# Side-chain changes in an antibody Fv against a Myxococcia thioesterase domain-containing protein

Target sequence: MDATIMSLMRPDIRLAEGGRSELRFEARPEFTIPGGSVQGGIVAVWLDMAMAVAGEGSFSTADLQLQILRPVREGPFDALGSIVREGRRIVFAEAELRAPDGTVLARGRQTAVPVAQTPAP

Starting Fv: VH: QVQLQQPGAELVKPGASVKMSCKASGYILLNSVFTWVKQRPGQGLEWIGDILLSDGGTNYNEKFKSKATLTVDTSSSTAYMQLRSLTSEDSAVYYCARHPANYPWFNYYKVYWGQGTSVTVSS VL: DIVLTQSPVSLAVSLGQRATISCRASESVYSGGVDNLYWYQQKPGQAPKLLIYRASNLESGIPARFSGSGSRTDFTLTIHPVEADDVATYYCQQKNGYTSTFGGGTKLEIK

Predicted structure:
């Protein structure tokens, strides 16, 4: 019923600890373009989710860079996220997408801003 | 793997104070909240208060406001609780736990618990 | 302060059967778009372990035989099928952004 990005993408979260994450995604026909590659924007979503899980939802993306190094086909895929640096006003995070054999298919990195905690009245 | 390290035991005299630590063994985010919980032998869990690692902001159970003081050292990812004016009623295990700050829109939630500090107040 | 009343205080369940534990809040725990109700398992001499967060979300690493349901003031933890490793005391907790309270606990035993 609740159509959120998490419910749409259905990541298998295998690790989320110590500023690190590992998410598994399946290749799905609705995410592909002619020729069978996963659409590049979907890859960006997966890597951003890996970084968000590594940061426990505590920051908002200000800049997100994606490099697709190899065609993203067939799956499953592992998205490995990590917090590179956490400051009071700025966060740096990164992620990689890997094929089952460990080949790096894509890399992402972001600059983000910490979100405010819900304040007490 | 992240672990919260607490001292195992403290033996103290009535009327004294005790300050106990809760130190994260690995990296934790600045959005971390440290929560302190009291449990007397054979009794349930009782919330004392919590403190945000990033800025030291606190919330207390009113019952414990005159008893406990919570502080943090942000650079060492360590929370502290000081209990004062100790009586036999303060003999208990005191747990710390770490959880993310309240971001209800993010549907992921990871909590780490310390093993507890056993405080014994005796003459 | 929101009072959480757990029932039963204790129960004995045969292996493979269903255990049902209730938590009733004196006021709604709904805030910020979620029910702020958490379930913990505690074995003797150990720290509590989170099972369910925000009423119905299973914590990572917790078996799917644990589930949470309910909203606002009435909540249920269900364990099905019950296994020997489930012998423990179970607590509900609410967090409203300012204060928190625990239920009195429910002890589960194997019949």
């Amino acid at each position: 019923m609740d159509a959120t990005i998490m419910s749409l993408m259905r990541p298998d979260i295998r690790l989320a600890e110590g500023g690190r994450s590992e998410l598994r995604f399946e290749a799905r026909p609705e995410f592909t373009i002619p020729g069978g590659s996963v659409q590049g924007g979907i890859v960006a979503v997966w890597l951003d989710m890996a970084m968000a899980v590594a940061g426990e939802g505590s920051f908002s993306t200000a800049d997100l860079q994606l490099q697709i190094l190899r065609p993203v086909r067939e799956g499953p895929f592992d998205a490995l996220g990590s917090i590179v640096r956490e400051g009071r006003r700025i966060v740096f995070a990164e992620a990689e997408l890997r094929a089952p054999d460990g080949t790096v298919l894509a890399r992402g990195r972001q600059t983000a801003v910490p979100v405010a905690q819900t304040p007490a009245p | 793997q992240v672990q919260l390290q607490q001292p195992g035991a403290e033996l103290v005299k009535p009327g004294a104070s005790v300050k106990m630590s809760c130190k994260a063994s690995g990296y934790i985010l600045l959005n971390s909240v440290f929560t302190w919980v009291k449990q007397r032998p054979g009794q349930g869990l009782e919330w004392i208060g919590d403190i945000l690692l990033s800025d030291g902001g606190t919330n207390y159970n009113e019952k414990f406001k005159s008893k406990a003081t919570l502080t943090v050292d942000t650079s060492s990812s360590t929370a502290y609780m000081q209990l004062r004016s100790l009586t036999s009623e303060d003999s208990a295990v005191y747990y710390c736990a770490r959880h993310p700050a309240n971001y209800p829109w993010f549907n992921y939630y990871k909590v780490y618990w310390g093993q507890g500090t056993s405080v014994t107040v005796s003459s | 302060d929101i009072v959480l009343t757990q029932s039963p205080v204790s129960l004995a369940v045969s292996l493979g059967q269903r255990a049902t534990i209730s938590c009733r809040a004196s006021e709604s725990v709904y805030s910020g778009g979620v029910d702020n109700l958490y379930w913990y398992q505690q074995k003797p001499g150990q720290a509590p372990k989170l099972l369910i967060y925000r009423a119905s979300n299973l914590e990572s690493g917790i078996p799917a035989r644990f589930s949470g349901s309910g909203s606002r003031t009435d909540f249920t933890l269900t364990i099905h099928p019950v296994e020997a490793d489930d012998v423990a005391t179970y607590y509900c907790q609410q967090k409203n952004g300012y204060t928190s309270t625990f239920g009195g606990g429910t002890k589960l035993e194997i019949k």

The target was a thioesterase domain-containing protein from Myxococcia, possibly represented here by a single domain. All structures and binding outcomes below were computed, and none was measured. Residues are numbered sequentially along each chain, not by an antibody scheme. The prefixes H: and L: mark the binder's heavy and light chains, and unprefixed residues belong to the target.

In the starting model, the site comprised a helix end and its following loop (A52 to S58), a stretch from I13 to G19, a patch around I83 and E86, and the C-terminal tail from V115 onward. The heavy chain supplied nearly all the contacts. Its N-terminus lay against E17, and CDR-H1 reached E86. CDR-H3 extended from I13 across the helix end to the tail, with a salt bridge between H:R98 and E56. CDR-H2 and CDR-L3 also met the tail.

Trial 1. H:L52R + H:G57W changed two positions in CDR-H2 of the starting design. H:L52 had rested against Q117, while H:G57 had no consistent contact with the target. The modelled interface improved, and the pair became the running best. H:W57 lay against A120 and P121, whereas H:R52 only grazed the tail from T118 to P121. A broad indole ring is a natural partner for proline, so the added nonpolar contact may have helped, but this trial could not divide the credit between the two changes.

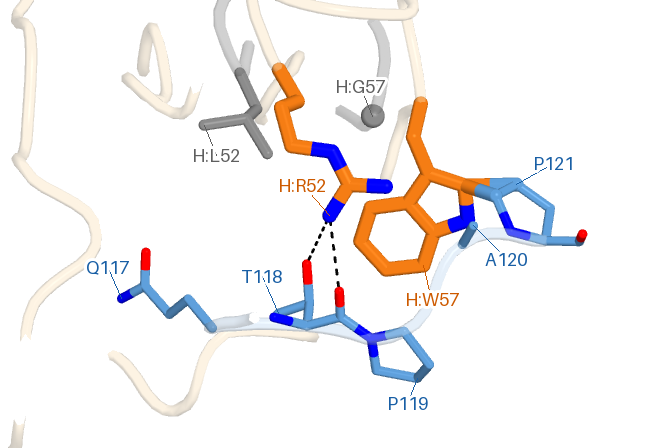
H:L52R + H:G57W beside target residues Q117 to P121, with old side chains in gray, new ones in orange and the target's residues in blue. The close-ups each come from a single predicted structure, whose polar contacts are dashed; the description keeps to bonds found in a majority of the models.

Trial 2. H:L29I exchanged one aliphatic isomer for another in CDR-H1, where the leucine had touched G55, E56 and E86. This design was predicted to bind better, and the change was carried forward. H:I29 kept G55 and reached S58, leaving both glutamates. Its β-branched shape may have fitted this loop more closely while taking a nonpolar group away from two carboxylates.

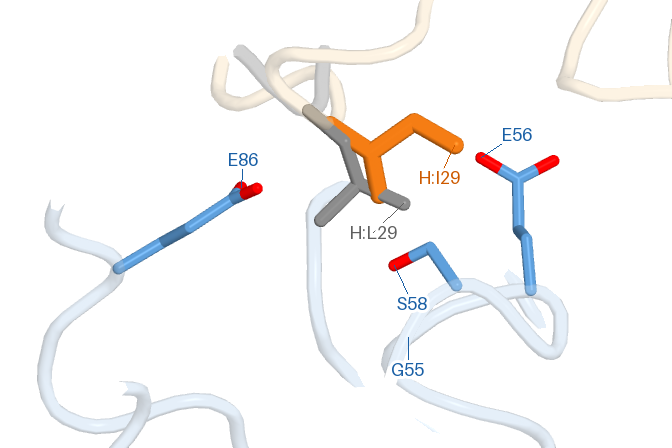
H:L29I with target residues G55, E56, S58 and E86.

Trial 3. H:Y108W enlarged a CDR-H3 ring that sat against I13 and A16. The change was predicted to be tolerated, with no clear gain, and the running best stood. H:W108 touched the same residues, suggesting that this small nonpolar patch offered little more to a larger ring. Elsewhere, the model lost a hydrogen bond that H:R52 made to the P119 backbone in the running best.

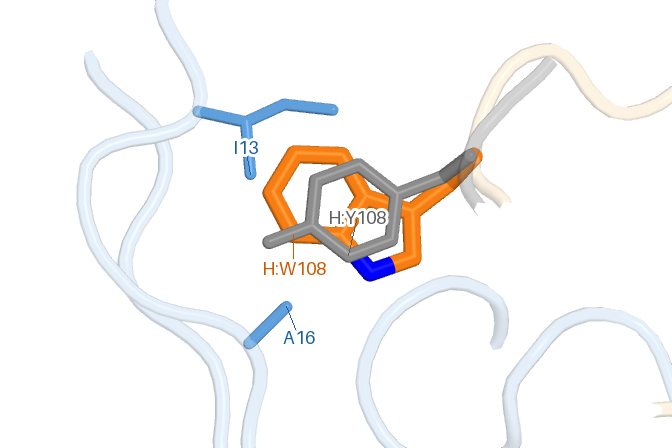
H:Y108W next to I13 and A16 of the target.

Trial 4. H:N31Q lengthened an amide side chain in CDR-H1 by one methylene. H:N31 had hydrogen-bonded to the V115 backbone and to Q117, against which it also packed. The modelled interface was essentially unchanged, so asparagine stayed. H:Q31 bonded to the backbones of S58 and V115 and still lay against Q117. Meanwhile, H:R52 moved its bond from P119 to T118, and L:Y98 left P119. Either amide appeared able to find polar partners at the base of the tail.

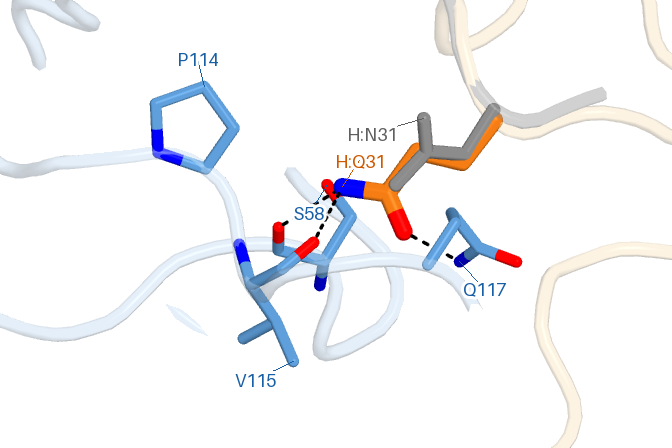
H:N31Q among target residues S58, P114, V115 and Q117.

Trial 5. H:N31I placed a branched hydrocarbon at the same position, replacing the amide that bonded to V115 and Q117. The design was predicted to bind worse and was dropped. H:I31 touched S58 and Q117 but could not hydrogen-bond through its side chain. The bond from H:R52 to P119 and the contact of H:W105 with V115 also disappeared. Covering polar target groups without giving them a partner was a plausible cause.

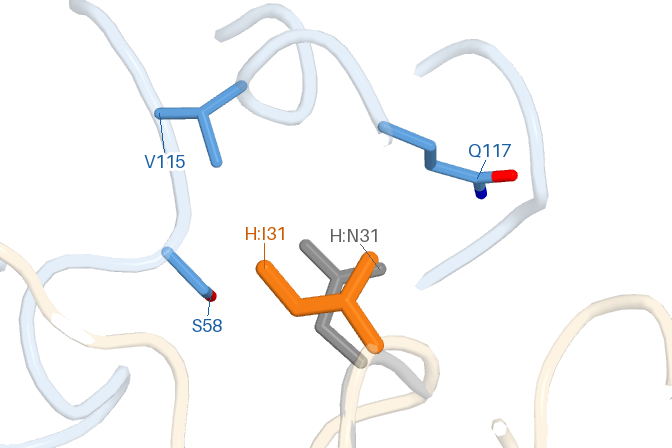
H:N31I shown with S58, V115 and Q117 of the target.

Trial 6. H:R52Y introduced an aromatic ring in CDR-H2, where the arginine of the running best lay along Q117 and bonded to the P119 backbone. The modelled interface deteriorated, and arginine was retained. H:Y52 preserved the contact with Q117 but not the hydrogen bond. The rigid ring probably could not present a donor to the tail as the long, flexible arginine did.

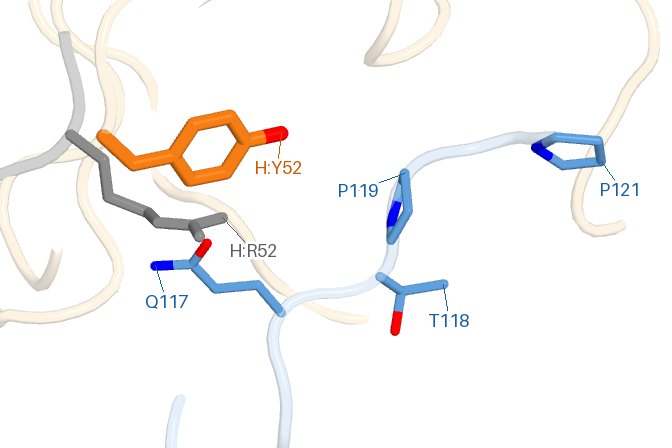
H:R52Y alongside target residues Q117, T118, P119 and P121.

Trial 7. H:I29L + H:Y103V restored the original leucine in CDR-H1 and shortened a side chain in CDR-H3. H:I29 had touched G55 and S58, and H:Y103 had covered G57, S58 and V115. Predicted binding stayed about level, and the pair was not adopted. H:L29 returned to G55, E56 and E86, while H:V103 kept G57 and S58 but gave up V115. H:N102 gained a backbone hydrogen bond to Q117 and L:Y98 reached T118, whereas H:Y27 lost its packing against E86 and H:W57 left P121. Because leucine had been the poorer residue in trial 2, the two changes may have offset each other.

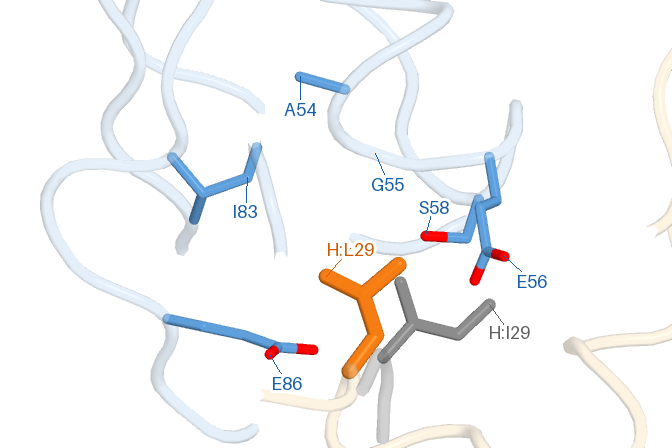
H:I29L with nearby target residues, including G55, E56, S58 and E86.

Trial 8. H:Y103F removed only the hydroxyl from the ring that covered G57, S58 and V115. The change was predicted to be neutral and was not kept. H:F103 touched the same residues, although H:N31 no longer packed against Q117. The hydroxyl therefore seemed to contribute little in this design.

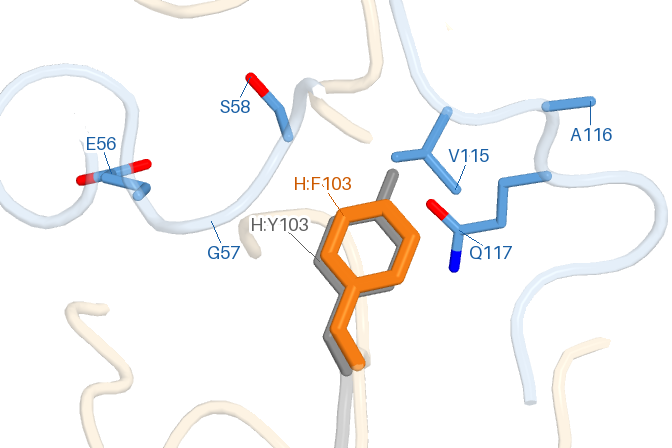
H:Y103F near G57, S58 and V115 of the target.

Trial 9. H:N31F put a large nonpolar ring in place of the asparagine bonded to V115 and Q117. It was predicted to be damaging, leaving the running best as it was. H:F31 lay against R88, P114 and Q117, and the Fv shifted on the target. New contacts formed, including H:L30 with G87 and H:W105 with I5, but H:R52 lost its bond to P119, H:Y103 left G57 and H:Y27 ceased to pack against E86. Taken with the glutamine and isoleucine variants, this suggested that the position suited a polar amide better than a hydrophobe.

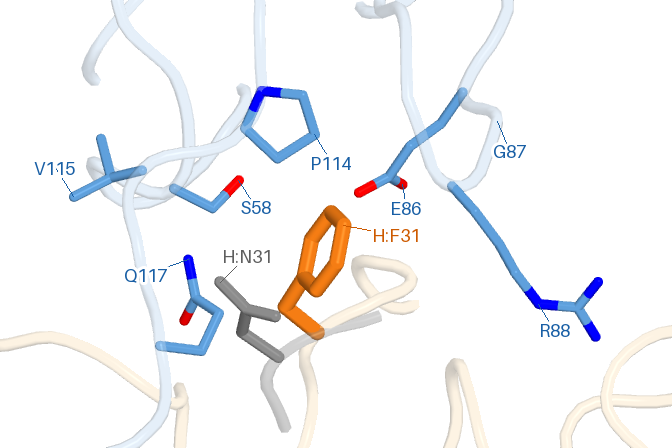
H:N31F and surrounding target residues, including R88, P114, V115 and Q117.

Trial 10. H:W57I substituted a smaller aliphatic side chain for the CDR-H2 tryptophan, which by then lay against P119 and P121. Predicted binding worsened, and the tryptophan remained. H:I57 made no lasting contact with the target, and both the H:R52 bond to P119 and the packing of H:N31 on Q117 were lost. Hydrophobicity alone was apparently insufficient: the reach and flat face of the indole probably helped to hold the tail in place.

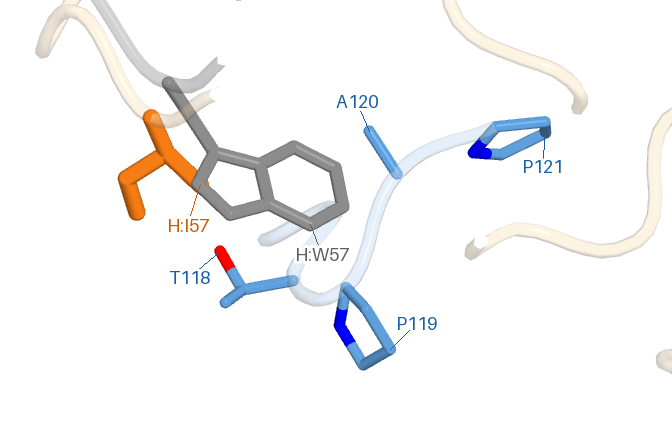
H:W57I beside the target's tail from T118 to P121.

Trial 11. L:G97V added a side chain in CDR-L3, at a glycine that only brushed P119. The change was predicted to be tolerated but offered no advantage, so it was set aside. L:V97 made similarly faint contact with T118. The tail's contacts rearranged, with H:R52 and H:W57 moving from P119 to T118 and L:Y98 leaving P119. The position seemed too peripheral for valine to add useful packing.

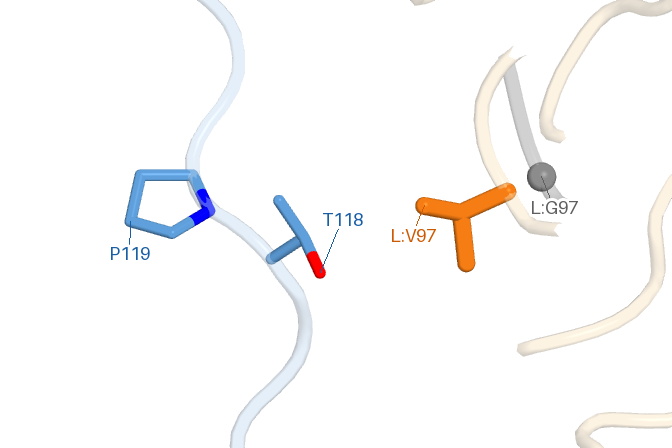
L:G97V with target residues T118 and P119.

Trial 12. H:Y108R replaced the ring on I13 and A16 with a flexible, positively charged side chain. The modelled interface neither improved nor deteriorated appreciably, and tyrosine was retained. H:R108 still touched I13, presumably through its aliphatic stem, but not A16. With tyrosine, tryptophan and arginine all comparable, this position appeared permissive toward large side chains.

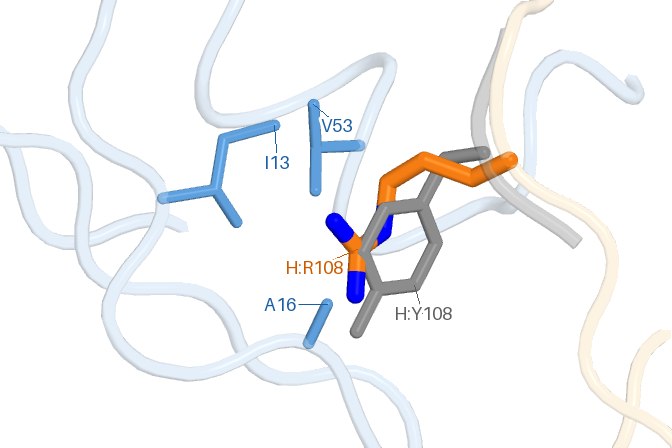
H:Y108R near I13, A16 and V53 of the target.

Trial 13. H:R52G removed the side chain that packed along Q117 and bonded to the P119 backbone. The resulting design was predicted to bind worse and was discarded. H:G52 had no persistent target contact, and a new contact between H:L30 and G87 did not compensate. Since H:W57 was still present, the result indicated that the arginine made a contribution of its own.

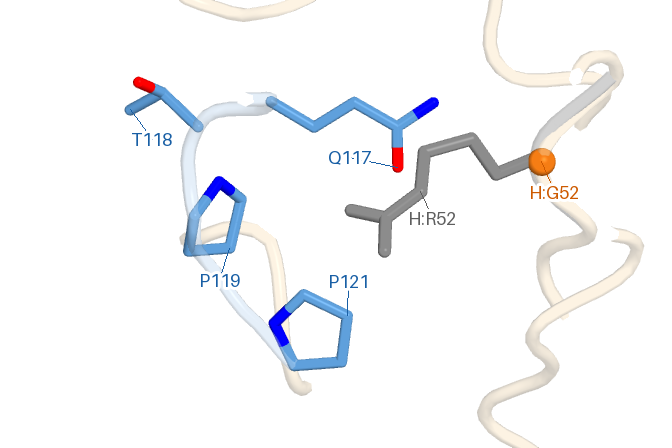
H:R52G shown with target residues Q117, T118, P119 and P121.

Trial 14. H:R52K kept the positive charge at this position but exchanged the guanidinium of the arginine, which met Q117 and P119, for an amine. This change was predicted to be damaging, and the running best stood. H:K52 scarcely reached Q117 and formed no bond to P119. L:Y98 gained A120, but H:N31 lost its packing on Q117 and H:W57 left P121. Charge alone was evidently not enough. The failure of tyrosine, glycine and lysine to match arginine pointed to its length and planar array of hydrogen-bond donors.

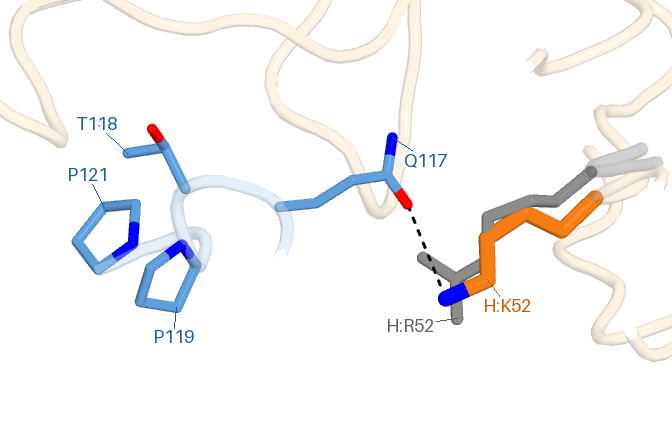
H:R52K alongside the target's Q117, T118, P119 and P121.

Trial 15. H:R52Y + H:F106Y combined a CDR-H2 change with an added hydroxyl in CDR-H3. H:R52 had engaged Q117 and P119, while H:F106 had sat at the helix end against A52, V53, E56 and G57. The modelled interface deteriorated, and neither change was kept. H:Y52 touched Q117 and T118 without a hydrogen bond. H:Y106 traded A52 for M6 and bonded to the backbones of E56 and G57. H:N102 also bonded to G57 and H:W105 reached I5 and M49, but H:Y103 lost G57, S58 and V115. H:R52Y had already been unfavorable alone, so the effect of H:F106Y remained unresolved, except that it did not rescue the pair.

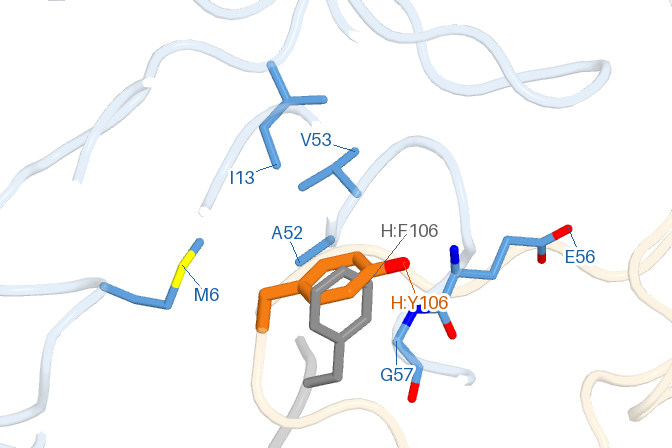
H:F106Y among target residues M6, A52, V53, E56 and G57.

Trial 16. H:Y103V was made alone, with H:I29 in place, removing the ring that covered G57, S58 and V115. The change was predicted to be advantageous and entered the running best. H:V103 touched only G57. H:N102 gained a backbone hydrogen bond to Q117, as in trial 7, while H:R52 and H:W57 moved from P119 to T118 and L:Y98 left P119. A similar move toward T118 had brought no gain in trial 11, so it was unlikely to be the whole explanation. A compact side chain may instead have let CDR-H3 settle against the tail in a way that neither aromatic ring allowed. The result also supported the idea that restoring H:L29 had masked a benefit in trial 7.

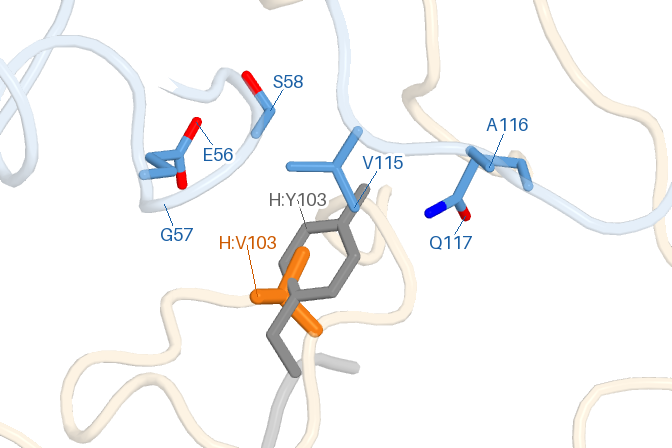
H:Y103V with nearby target residues, including G57, S58, V115 and Q117.

Trial 17. H:P100L replaced a CDR-H3 proline that rested against E56. The design was predicted to bind worse than the running best, and proline was retained. H:L100 still touched E56, but the binding orientation shifted. H:R52 lost its bond to T118, H:W57 slid from T118 and P121 to P119, and H:W105 picked up I5 and M6. The local contact did not explain the loss, and proline's restraint of the loop backbone may have mattered more.

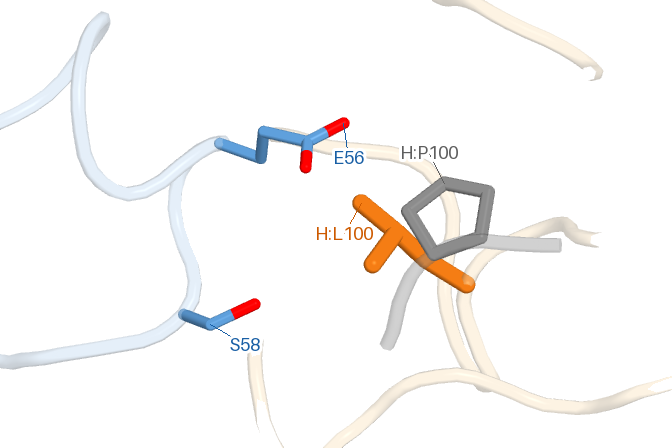
H:P100L next to E56 and S58 of the target.

The best design overall was that of trial 16, carrying H:L29I + H:L52R + H:G57W + H:Y103V. It was predicted to bind far better than the starting Fv, and its interface was modelled with confidence.

Final Fv: VH: QVQLQQPGAELVKPGASVKMSCKASGYIILNSVFTWVKQRPGQGLEWIGDIRLSDGWTNYNEKFKSKATLTVDTSSSTAYMQLRSLTSEDSAVYYCARHPANVPWFNYYKVYWGQGTSVTVSS VL: DIVLTQSPVSLAVSLGQRATISCRASESVYSGGVDNLYWYQQKPGQAPKLLIYRASNLESGIPARFSGSGSRTDFTLTIHPVEADDVATYYCQQKNGYTSTFGGGTKLEIK

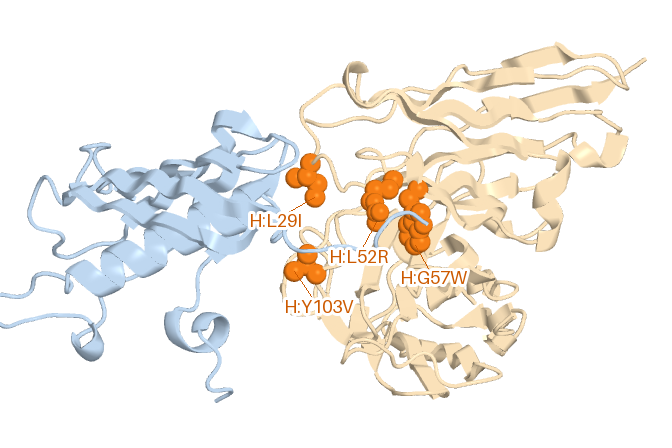
The whole final complex, with the target in pale blue, the binder in pale orange and the side chains that differ from the start as orange spheres.

The predictions favored a binder that held the target's C-terminal tail with two complementary side chains: arginine at H:52 to bond to the backbone, and tryptophan at H:57 to cover the proline-rich end. At the G55 to S58 loop, they favored compact β-branched residues, isoleucine at H:29 and valine at H:103, with proline retained at H:100. Beside Q117, H:31 was best left as an amide, although the final model showed only packing there. H:108 and L:97 accepted the substitutions tried without benefit.

The rest of the final interface included H:Q1, H:V2 and H:Y112 at E17, hydrogen bonds from H:Y27 and H:L30 to E86, the H:R98 salt bridge to E56, H:W105 on V115 and H:F106 at the helix end. None of these residues was varied alone, so their side-chain requirements remained open. The predictions argued against hydrophobes at H:31, tyrosine, glycine or lysine at H:52, a smaller aliphatic residue at H:57, and leucine at H:100. New contacts elsewhere did not make up for disturbing the hold on the tail.